Fitting a minibinder to a CdiI immunity protein

The binder covered a mostly helical surface of a CdiI immunity protein domain-containing protein from Hyphomicrobiales, where aromatic and aliphatic side chains lay among acids and arginines. All structures and binding effects here were computed and would need confirming by experiment.

Target sequence: MSEADDLFELDQLIRAYLHQDMELEAASVPEAIGRYARLNDERTKASLAAAMDLFLHRFHNDLHAEFARRYRYDFMPDELGLDVPGFFQMVRAILADPAAYRRYETGGRAAHG

Starting binder, 65 residues: QKTTYEDILRNIEQYFQAFLRQYNNFRKSPEKSGEGLKEFLRVFLRIFKVFLKDLRRYLEDFFSQ

Co-folded model of the target and the binder:
């Protein structure tokens, strides 16, 4: 599989939905993720989940640097006080229950391992 | 590996499918207010902007090799 196929939906989430210009209308990144979840079907959301898993597996040695290499001009989890795995956990939670995005707007820090 | 013709065509197809999904999801949405339309158009146009950036990058990589 080419890199573009494998990670396409993660690229779409970050670059099309979380780009700085999108925040002109969205109050928060969790709200923008909720919007993604409402606007996309289950097949697309499953592809996003698979892309997040693949990212964690393929780049496990340097998750932050690889995320920054691809997306630093768009969005970084650091803005929410999260690392990459914590951000992906938040994305999964909002995909499962989009109406609950507000839960993550004021205290989105994941529990420690 | 370097960018190939197949990589470019596959990426273009992925974007067409993404546009079709956004349009179909809007068509099926019960929310057809003017604000719903504006939100759809903003998302659609941003996906298009991302597509143009990717296409330019792929073409630059392809012709530079």
């Amino acid at each position: 599989m080419s890199e573009a196929d494998d990670l396409f939906e993660l690229d779409q989430l970050i670059r099309a939905y979380l780009h700085q210009d999108m925040e002109l209308e969205a109050a928060s990144v969790p709200e923008a993720i909720g919007r993604y979840a409402r606007l996309n079907d289950e097949r697309t959301k499953a592809s996003l989940a698979a892309a997040m898993d693949l990212f964690l597996h393929r780049f496990h040695n340097d998750l932050h640097a690889e995320f920054a290499r691809r997306y630093r001009y768009d969005f970084m989890p650091d803005e929410l006080g999260l690392d990459v795995p914590g951000f992906f956990q938040m994305v999964r939670a909002i995909l499962a229950d989009p109406a609950a995005y507000r839960r993550y707007e004021t205290g989105g820090r994941a529990a420690h391992g | 590996q370097k960018t190939t013709y197949e990589d470019i065509l596959r990426n273009i197809e992925q974007y067409f499918q993404a546009f079709l999904r956004q349009y179909n999801n809007f068509r099926k949405s019960p929310e057809k207010s003017g604000e719903g339309l504006k939100e759809f158009l903003r998302v659609f146009l941003r996906i298009f902007k991302v597509f143009l950036k990717d296409l330019r990058r792929y073409l630059e990589d392809f012709f530079s090799q």

The binder met the target through two helices. Each step mutated the best design so far, and only improvements were carried forward. Mutated residues always belonged to the binder, and their contact partners to the target.

The first step changed tyrosine 15 to histidine, asparagine 25 to aspartate and valine 43 to leucine. Tyr15 had touched target Phe8 and Gln12, Asn25 the Leu39 backbone, and Val43 Tyr17. The mutations were predicted to leave the binder holding less tightly. No reliable pose emerged, but aspartate may have been unable to donate a hydrogen bond to that backbone.

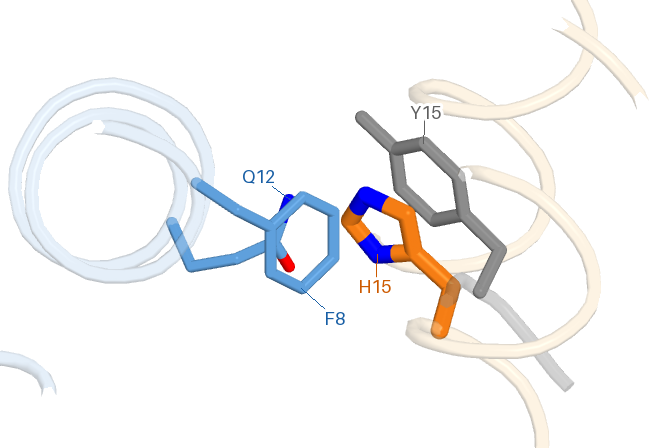
Tyrosine 15 (gray) to histidine (orange), overlaid on the earlier pose beside target Phe8 and Gln12 (blue). These views use one predicted model apiece and draw its polar contacts as dashes; only those that persist from model to model count as bonds in the text.

Next came arginine 10 to histidine, lysine 49 to tyrosine and valine 50 to threonine. Arg10 and Lys49 had paired with target Asp5 and Asp21, while Val50 rested against Arg15 and Ala16. Once mutated, the binder was expected to bind more loosely. Its placement became uncertain, perhaps through lost charge pairing.

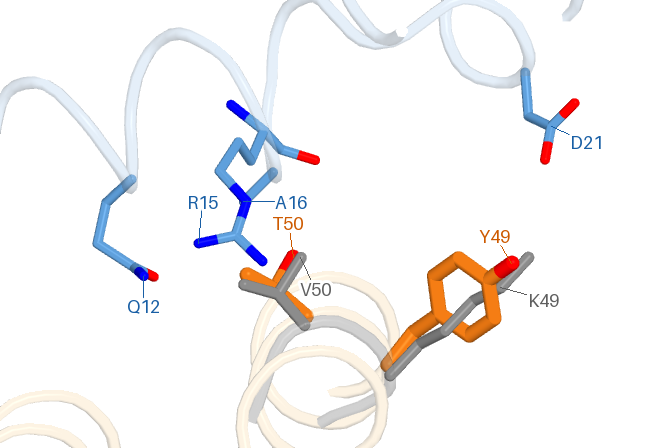
Valine 50 to threonine and lysine 49 to tyrosine, near target Arg15, Ala16 and Asp21.

Glutamine 14 to alanine, arginine 21 to lysine and lysine 49 to methionine followed. Gln14 had touched target Asp5 and Phe8, Arg21 Glu9 and Thr44, and Lys49 Asp21. With these mutations, predicted affinity fell. There was no dependable pose to show why.

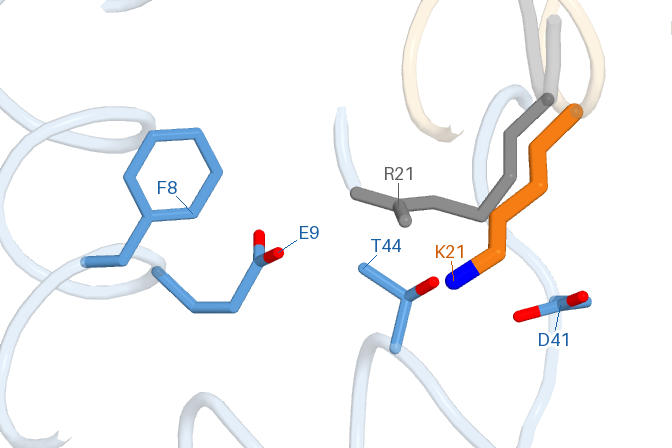
Arginine 21 to lysine, overlaid near target Glu9 and Thr44.

Glutamine 14 to methionine came with glutamine 22 to glutamate and glutamate 39 to lysine. Gln22 had hydrogen-bonded to target Tyr17 and Asn40, and Glu39 had paired with Arg35. This yielded a weaker modelled grip. Although the arrangement was unresolved, lysine plausibly repelled Arg35.

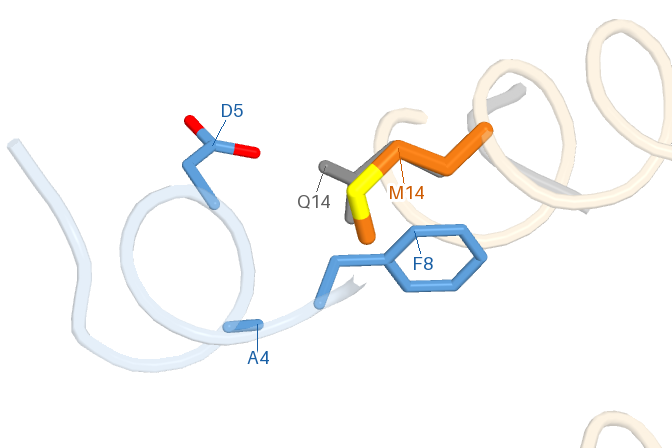
Glutamine 14 to methionine, overlaid near target Asp5 and Phe8.

Another step changed arginine 10 to isoleucine, lysine 53 to proline and arginine 57 to threonine. Arg10 had paired with target Asp5, and the others lay near Arg15. The binder was predicted to hold about as tightly. Ile10 still touched Asp5, and binder Arg46 reached Ala16, but binder Tyr15 and Asp54 lost polar bonds. Relieving repulsion between Arg57 and target Arg15 may have offset the losses.

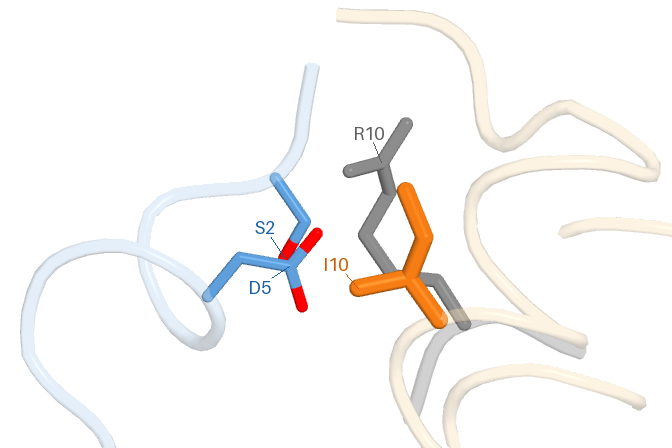
Arginine 10 to isoleucine, near target Ser2 and Asp5.

Aspartate 7 to glutamate, glutamate 39 to isoleucine and arginine 46 to tyrosine replaced residues that had, respectively, grazed target Ser2, paired with Arg35 and leaned on Met22. With these in place, computed binding loosened. No clear pose formed, though losing the acid facing Arg35 may have contributed.

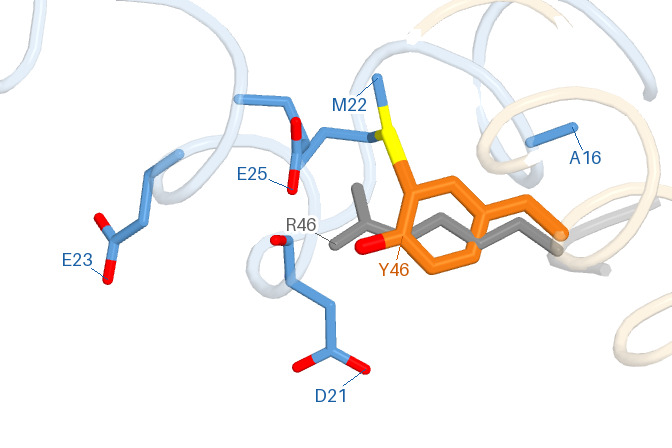
Arginine 46 to tyrosine, near target Ala16 and Met22.

Then came tyrosine 15 to isoleucine, asparagine 25 to glycine and isoleucine 47 to histidine. Tyr15 had rested on target Phe8, Asn25 had bonded to Leu39, and Ile47 had brushed Gln12 and Ala16. Affinity was expected to decrease. The complex was poorly defined, and flexible glycine may have unsettled the first helix.

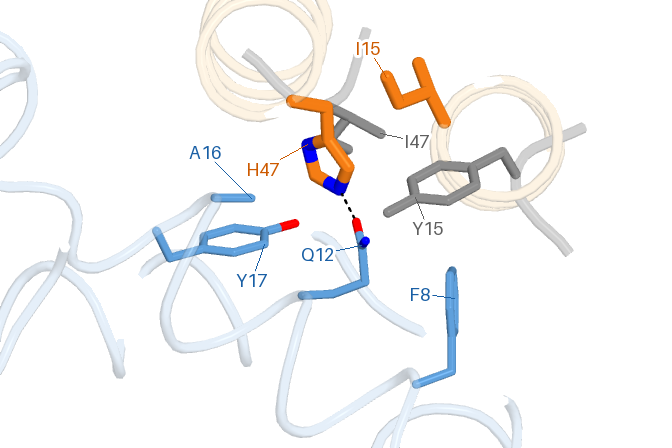
Isoleucine 47 to histidine and tyrosine 15 to isoleucine, near target Phe8, Gln12 and Ala16.

Glutamine 22 to proline, valine 43 to isoleucine and arginine 46 to isoleucine altered the partners of target Tyr17, Asn40 and Met22. The resulting binder was predicted to grip less firmly. It could not be placed reliably, possibly because proline, lacking a backbone amide hydrogen, distorted the first helix.

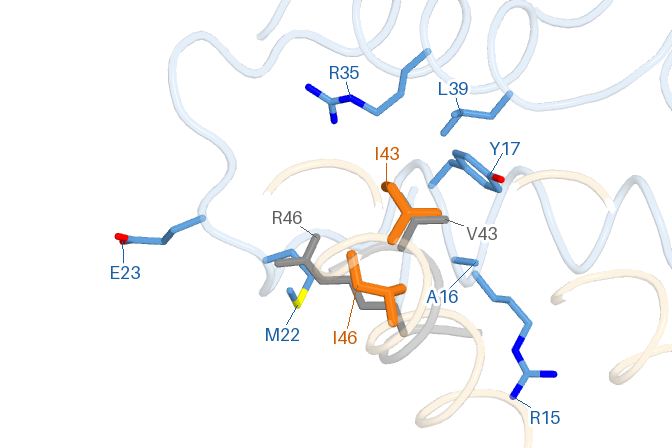
Arginine 46 and valine 43 to isoleucine, near target Tyr17, Met22 and Leu39.

The next step changed glutamine 22 to leucine, valine 43 to isoleucine and valine 50 to isoleucine. Gln22 had bonded to target Tyr17 and Asn40, Val43 had touched Tyr17, and Val50 Arg15 and Ala16. Predicted binding became far tighter, making this the best design so far. Leu22 and Ile43 both met target Leu39, Ile43 also touched Tyr17 and Arg35, and Ile50 kept valine's partners. Binder Asn25 settled against Asn40 and Asp41. Burying Leu39 under nonpolar side chains likely helped, although no mutation was tested alone.

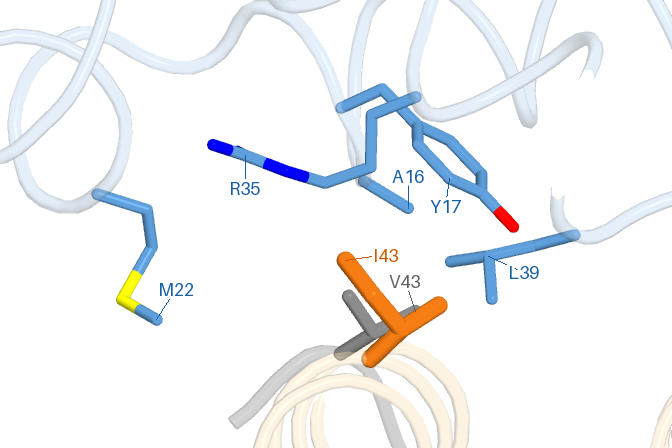
Valine 43 to isoleucine, near target Tyr17, Arg35 and Leu39.

Asparagine 25 to aspartate, glutamate 39 to leucine and tyrosine 58 to leucine followed. Asn25 had engaged target Leu39 through Asp41, Glu39 had paired with Arg35 and Arg38, and Tyr58 had touched Met1. So altered, the binder was expected to bind far more loosely. Asp25 still touched target Leu39, and the new leucine at 39 met Arg35, but the Met1 contact vanished. So did the backbone hydrogen bond and salt bridges, which packing probably could not replace.

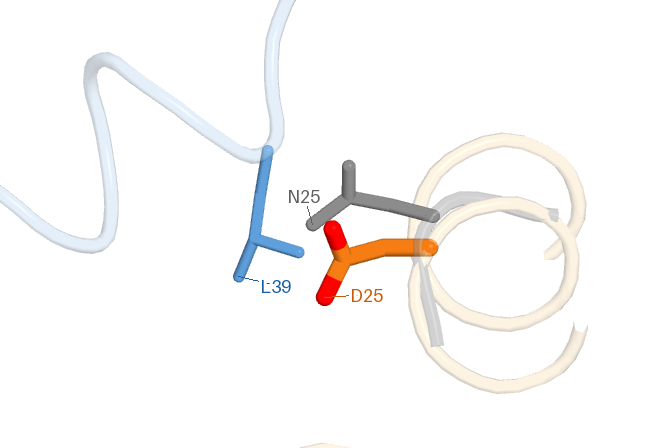
Asparagine 25 to aspartate beside target Leu39, with the old binder overlaid on the new pose.

Asparagine 25 to threonine, arginine 46 to valine and aspartate 54 to tryptophan replaced partners of target Leu39, Ala16 and Arg15, respectively. Computed affinity dropped sharply. No trustworthy pose remained, but lost polar bonds or tryptophan's bulk could have been responsible.

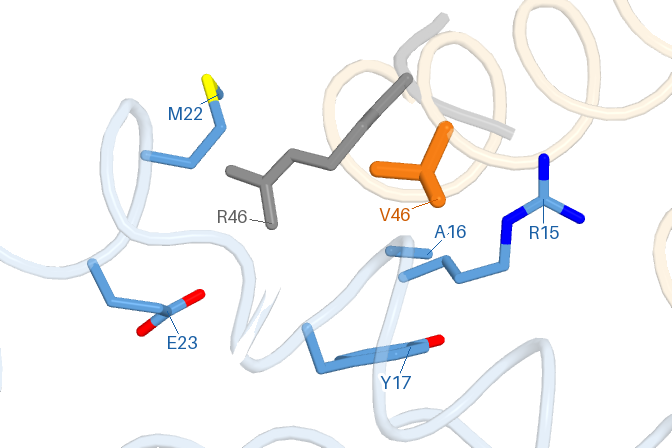
Arginine 46 to valine, overlaid near target Arg15 and Ala16.

Threonine 3, phenylalanine 16 and isoleucine 50 were each changed to valine. Thr3 had grazed target Met1, Phe16 had no lasting partner, and Ile50 had covered Arg15 and Ala16. This gave a less firm predicted grip. Val50 kept those partners, but binder Gln14 lost a hydrogen bond to Asp5, and Asn25 left Asn40 and Asp41. Smaller side chains may have shifted the binder's seating.

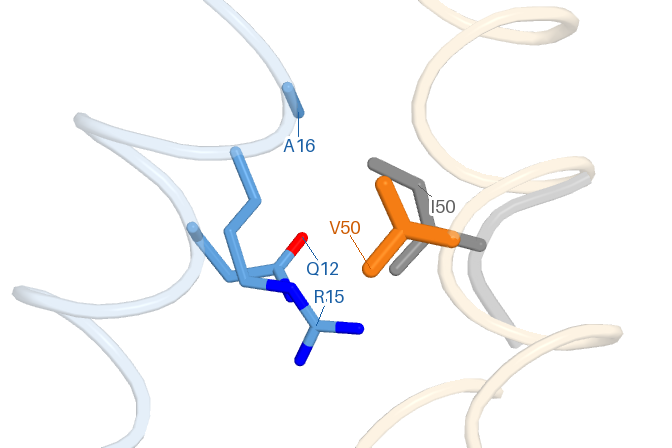
Isoleucine 50 to valine, near target Arg15 and Ala16.

Next were glutamine 1 to serine, glycine 36 to serine and tyrosine 58 to aspartate. Only Tyr58 had a steady partner, target Met1. The mutations were predicted to tighten binding, and this became the best design so far. None of the new residues held the target, so their contacts did not explain the gain. Replacing glycine may have steadied the second helix.

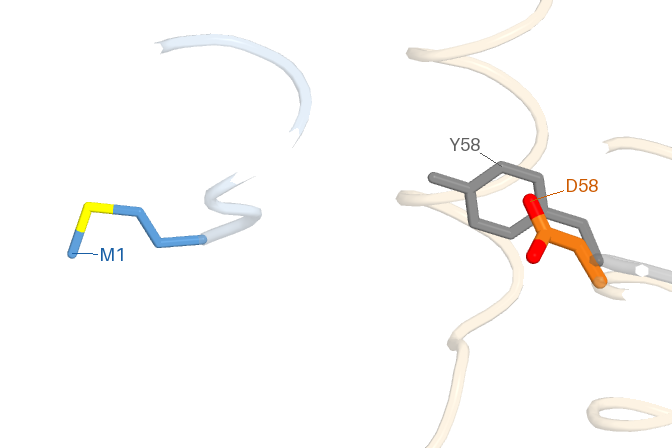
Tyrosine 58 to aspartate, with target Met1.

Glutamine 14 to arginine came with leucine 22 to methionine and arginine 42 to methionine. Gln14 had engaged target Asp5 and Phe8, Leu22 Leu39, and Arg42 Glu25. With these substitutions, modelled binding stayed much as before. Arg14 paired with Asp5, the methionine at 22 still covered Leu39, and Met42 moved to Arg35. The salt bridge gained may have balanced the one lost.

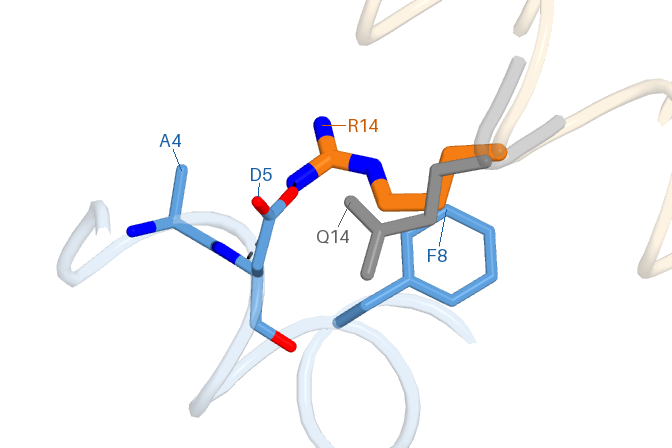
Glutamine 14 to arginine, near target Ala4, Asp5 and Phe8.

Glutamine 14 to tyrosine, asparagine 25 to leucine and glutamate 39 to arginine followed. The amides had bonded to the target backbone at Asp5 and Leu39, and Glu39 to Arg35 and Arg38. Predicted affinity fell steeply. The pose was uncertain, but setting arginine against arginines while removing hydrogen bonds was a plausible cause.

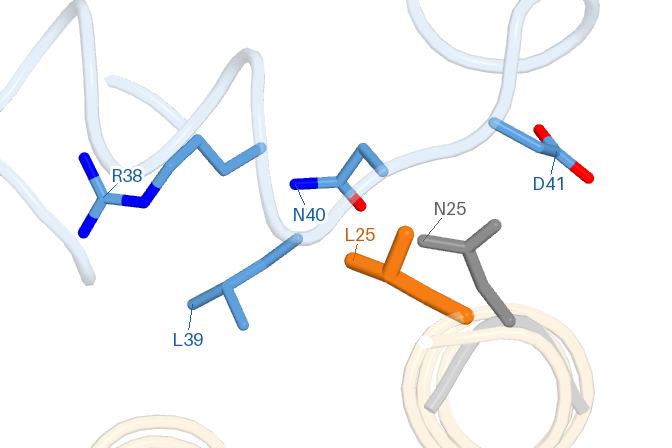
Asparagine 25 to leucine, overlaid near target Leu39, Asn40 and Asp41.

Another step changed arginine 21 to leucine, arginine 42 to methionine and aspartate 54 to lysine. Arg21 had sat near target Arg43, while Arg42 and Asp54 paired with Glu25 and Arg15. This produced a far weaker computed grip. Leu21 nestled against Asn40, Asp41 and Thr44, but the salt bridges disappeared and binder Asn25 left Asn40 and Asp41. Reversing the charge opposite Arg15 probably contributed.

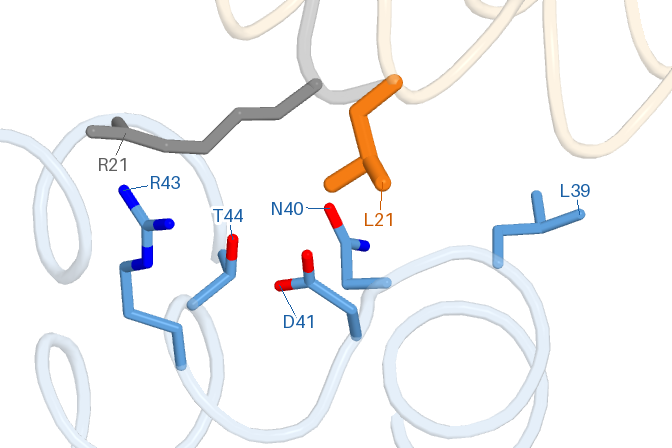
Arginine 21 to leucine, near target Asn40, Asp41 and Thr44.

Then came leucine 22 to proline, arginine 46 to glutamine and aspartate 54 to threonine. Leu22 had covered target Leu39, Arg46 had hydrogen-bonded to His19 and the Arg15 backbone, and Asp54 had paired with Arg15. The binder was expected to hold far less tightly. No convincing pose appeared, and proline may again have disrupted the helix.

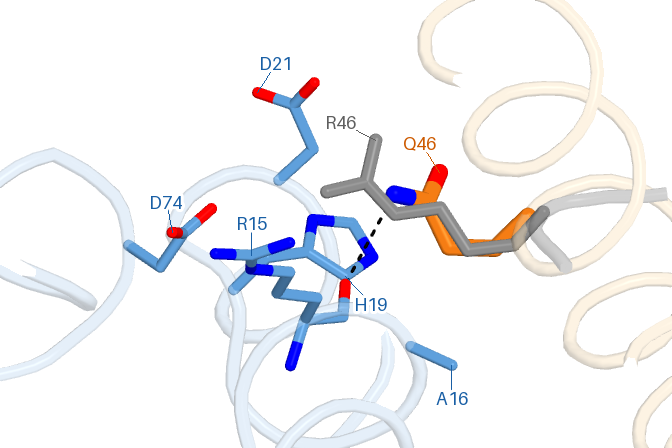
Arginine 46 to glutamine, near target Arg15 and His19.

Arginine 10 to lysine, tyrosine 15 to asparagine and arginine 46 to glutamine replaced partners of target Asp5, Phe8 and His19, respectively. Once they were introduced, predicted binding loosened. Lys10 only grazed Met1 and Asp5, Asn15 still touched Phe8, and Gln46 met Ala16 and His19 without hydrogen bonds. Arginine's reach and hydrogen bonding may have been missed.

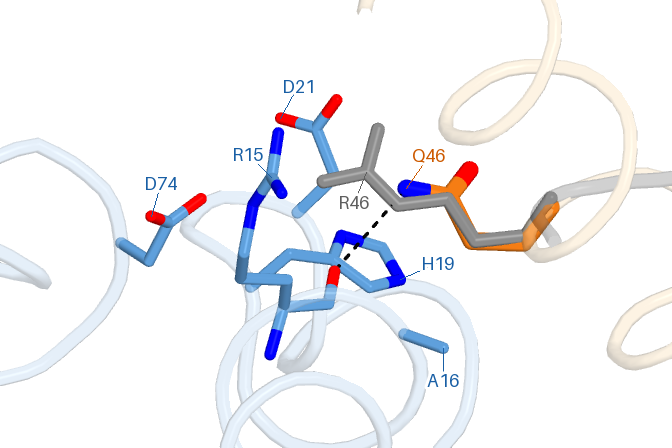
Arginine 46 to glutamine, near target Ala16 and His19.

The best design overall carried glutamine 1 to serine, glutamine 22 to leucine, glycine 36 to serine, valines 43 and 50 to isoleucine, and tyrosine 58 to aspartate. It was predicted to bind far more tightly than the start, through a confidently modelled interface.

Final sequence: SKTTYEDILRNIEQYFQAFLRLYNNFRKSPEKSGESLKEFLRIFLRIFKIFLKDLRRDLEDFFSQ

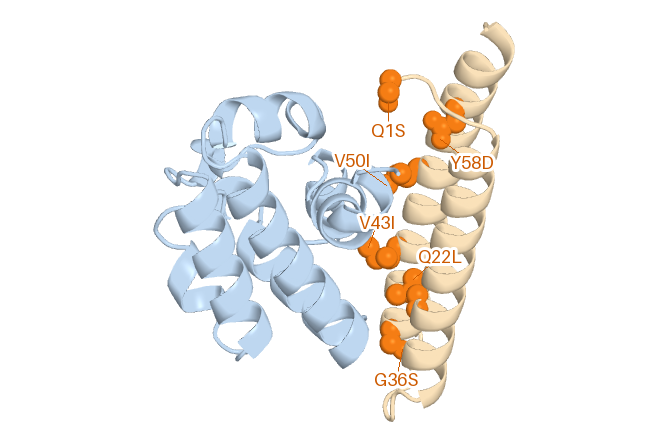
The final complex, with the target pale blue, the binder pale orange and mutated side chains as orange spheres.

The predictions favored a nonpolar center, with binder Leu22 and Ile43 over target Leu39, Ile43 also on Tyr17, Ile50 on Arg15 and Ala16, and Tyr15 and Ala18 on Phe8. Around it they favored backbone-bonding amides at binder positions 14 and 25, acids at 39 and 54 facing target arginines, and arginine at 46 reaching His19. Binder Arg10 and Arg42 paired with target acids but were replaceable in some combinations. Since mutations came in groups, the cautions remained inferences: avoid proline at 22, positive charge at 39 or 54, and giving up Asn25 or Arg46.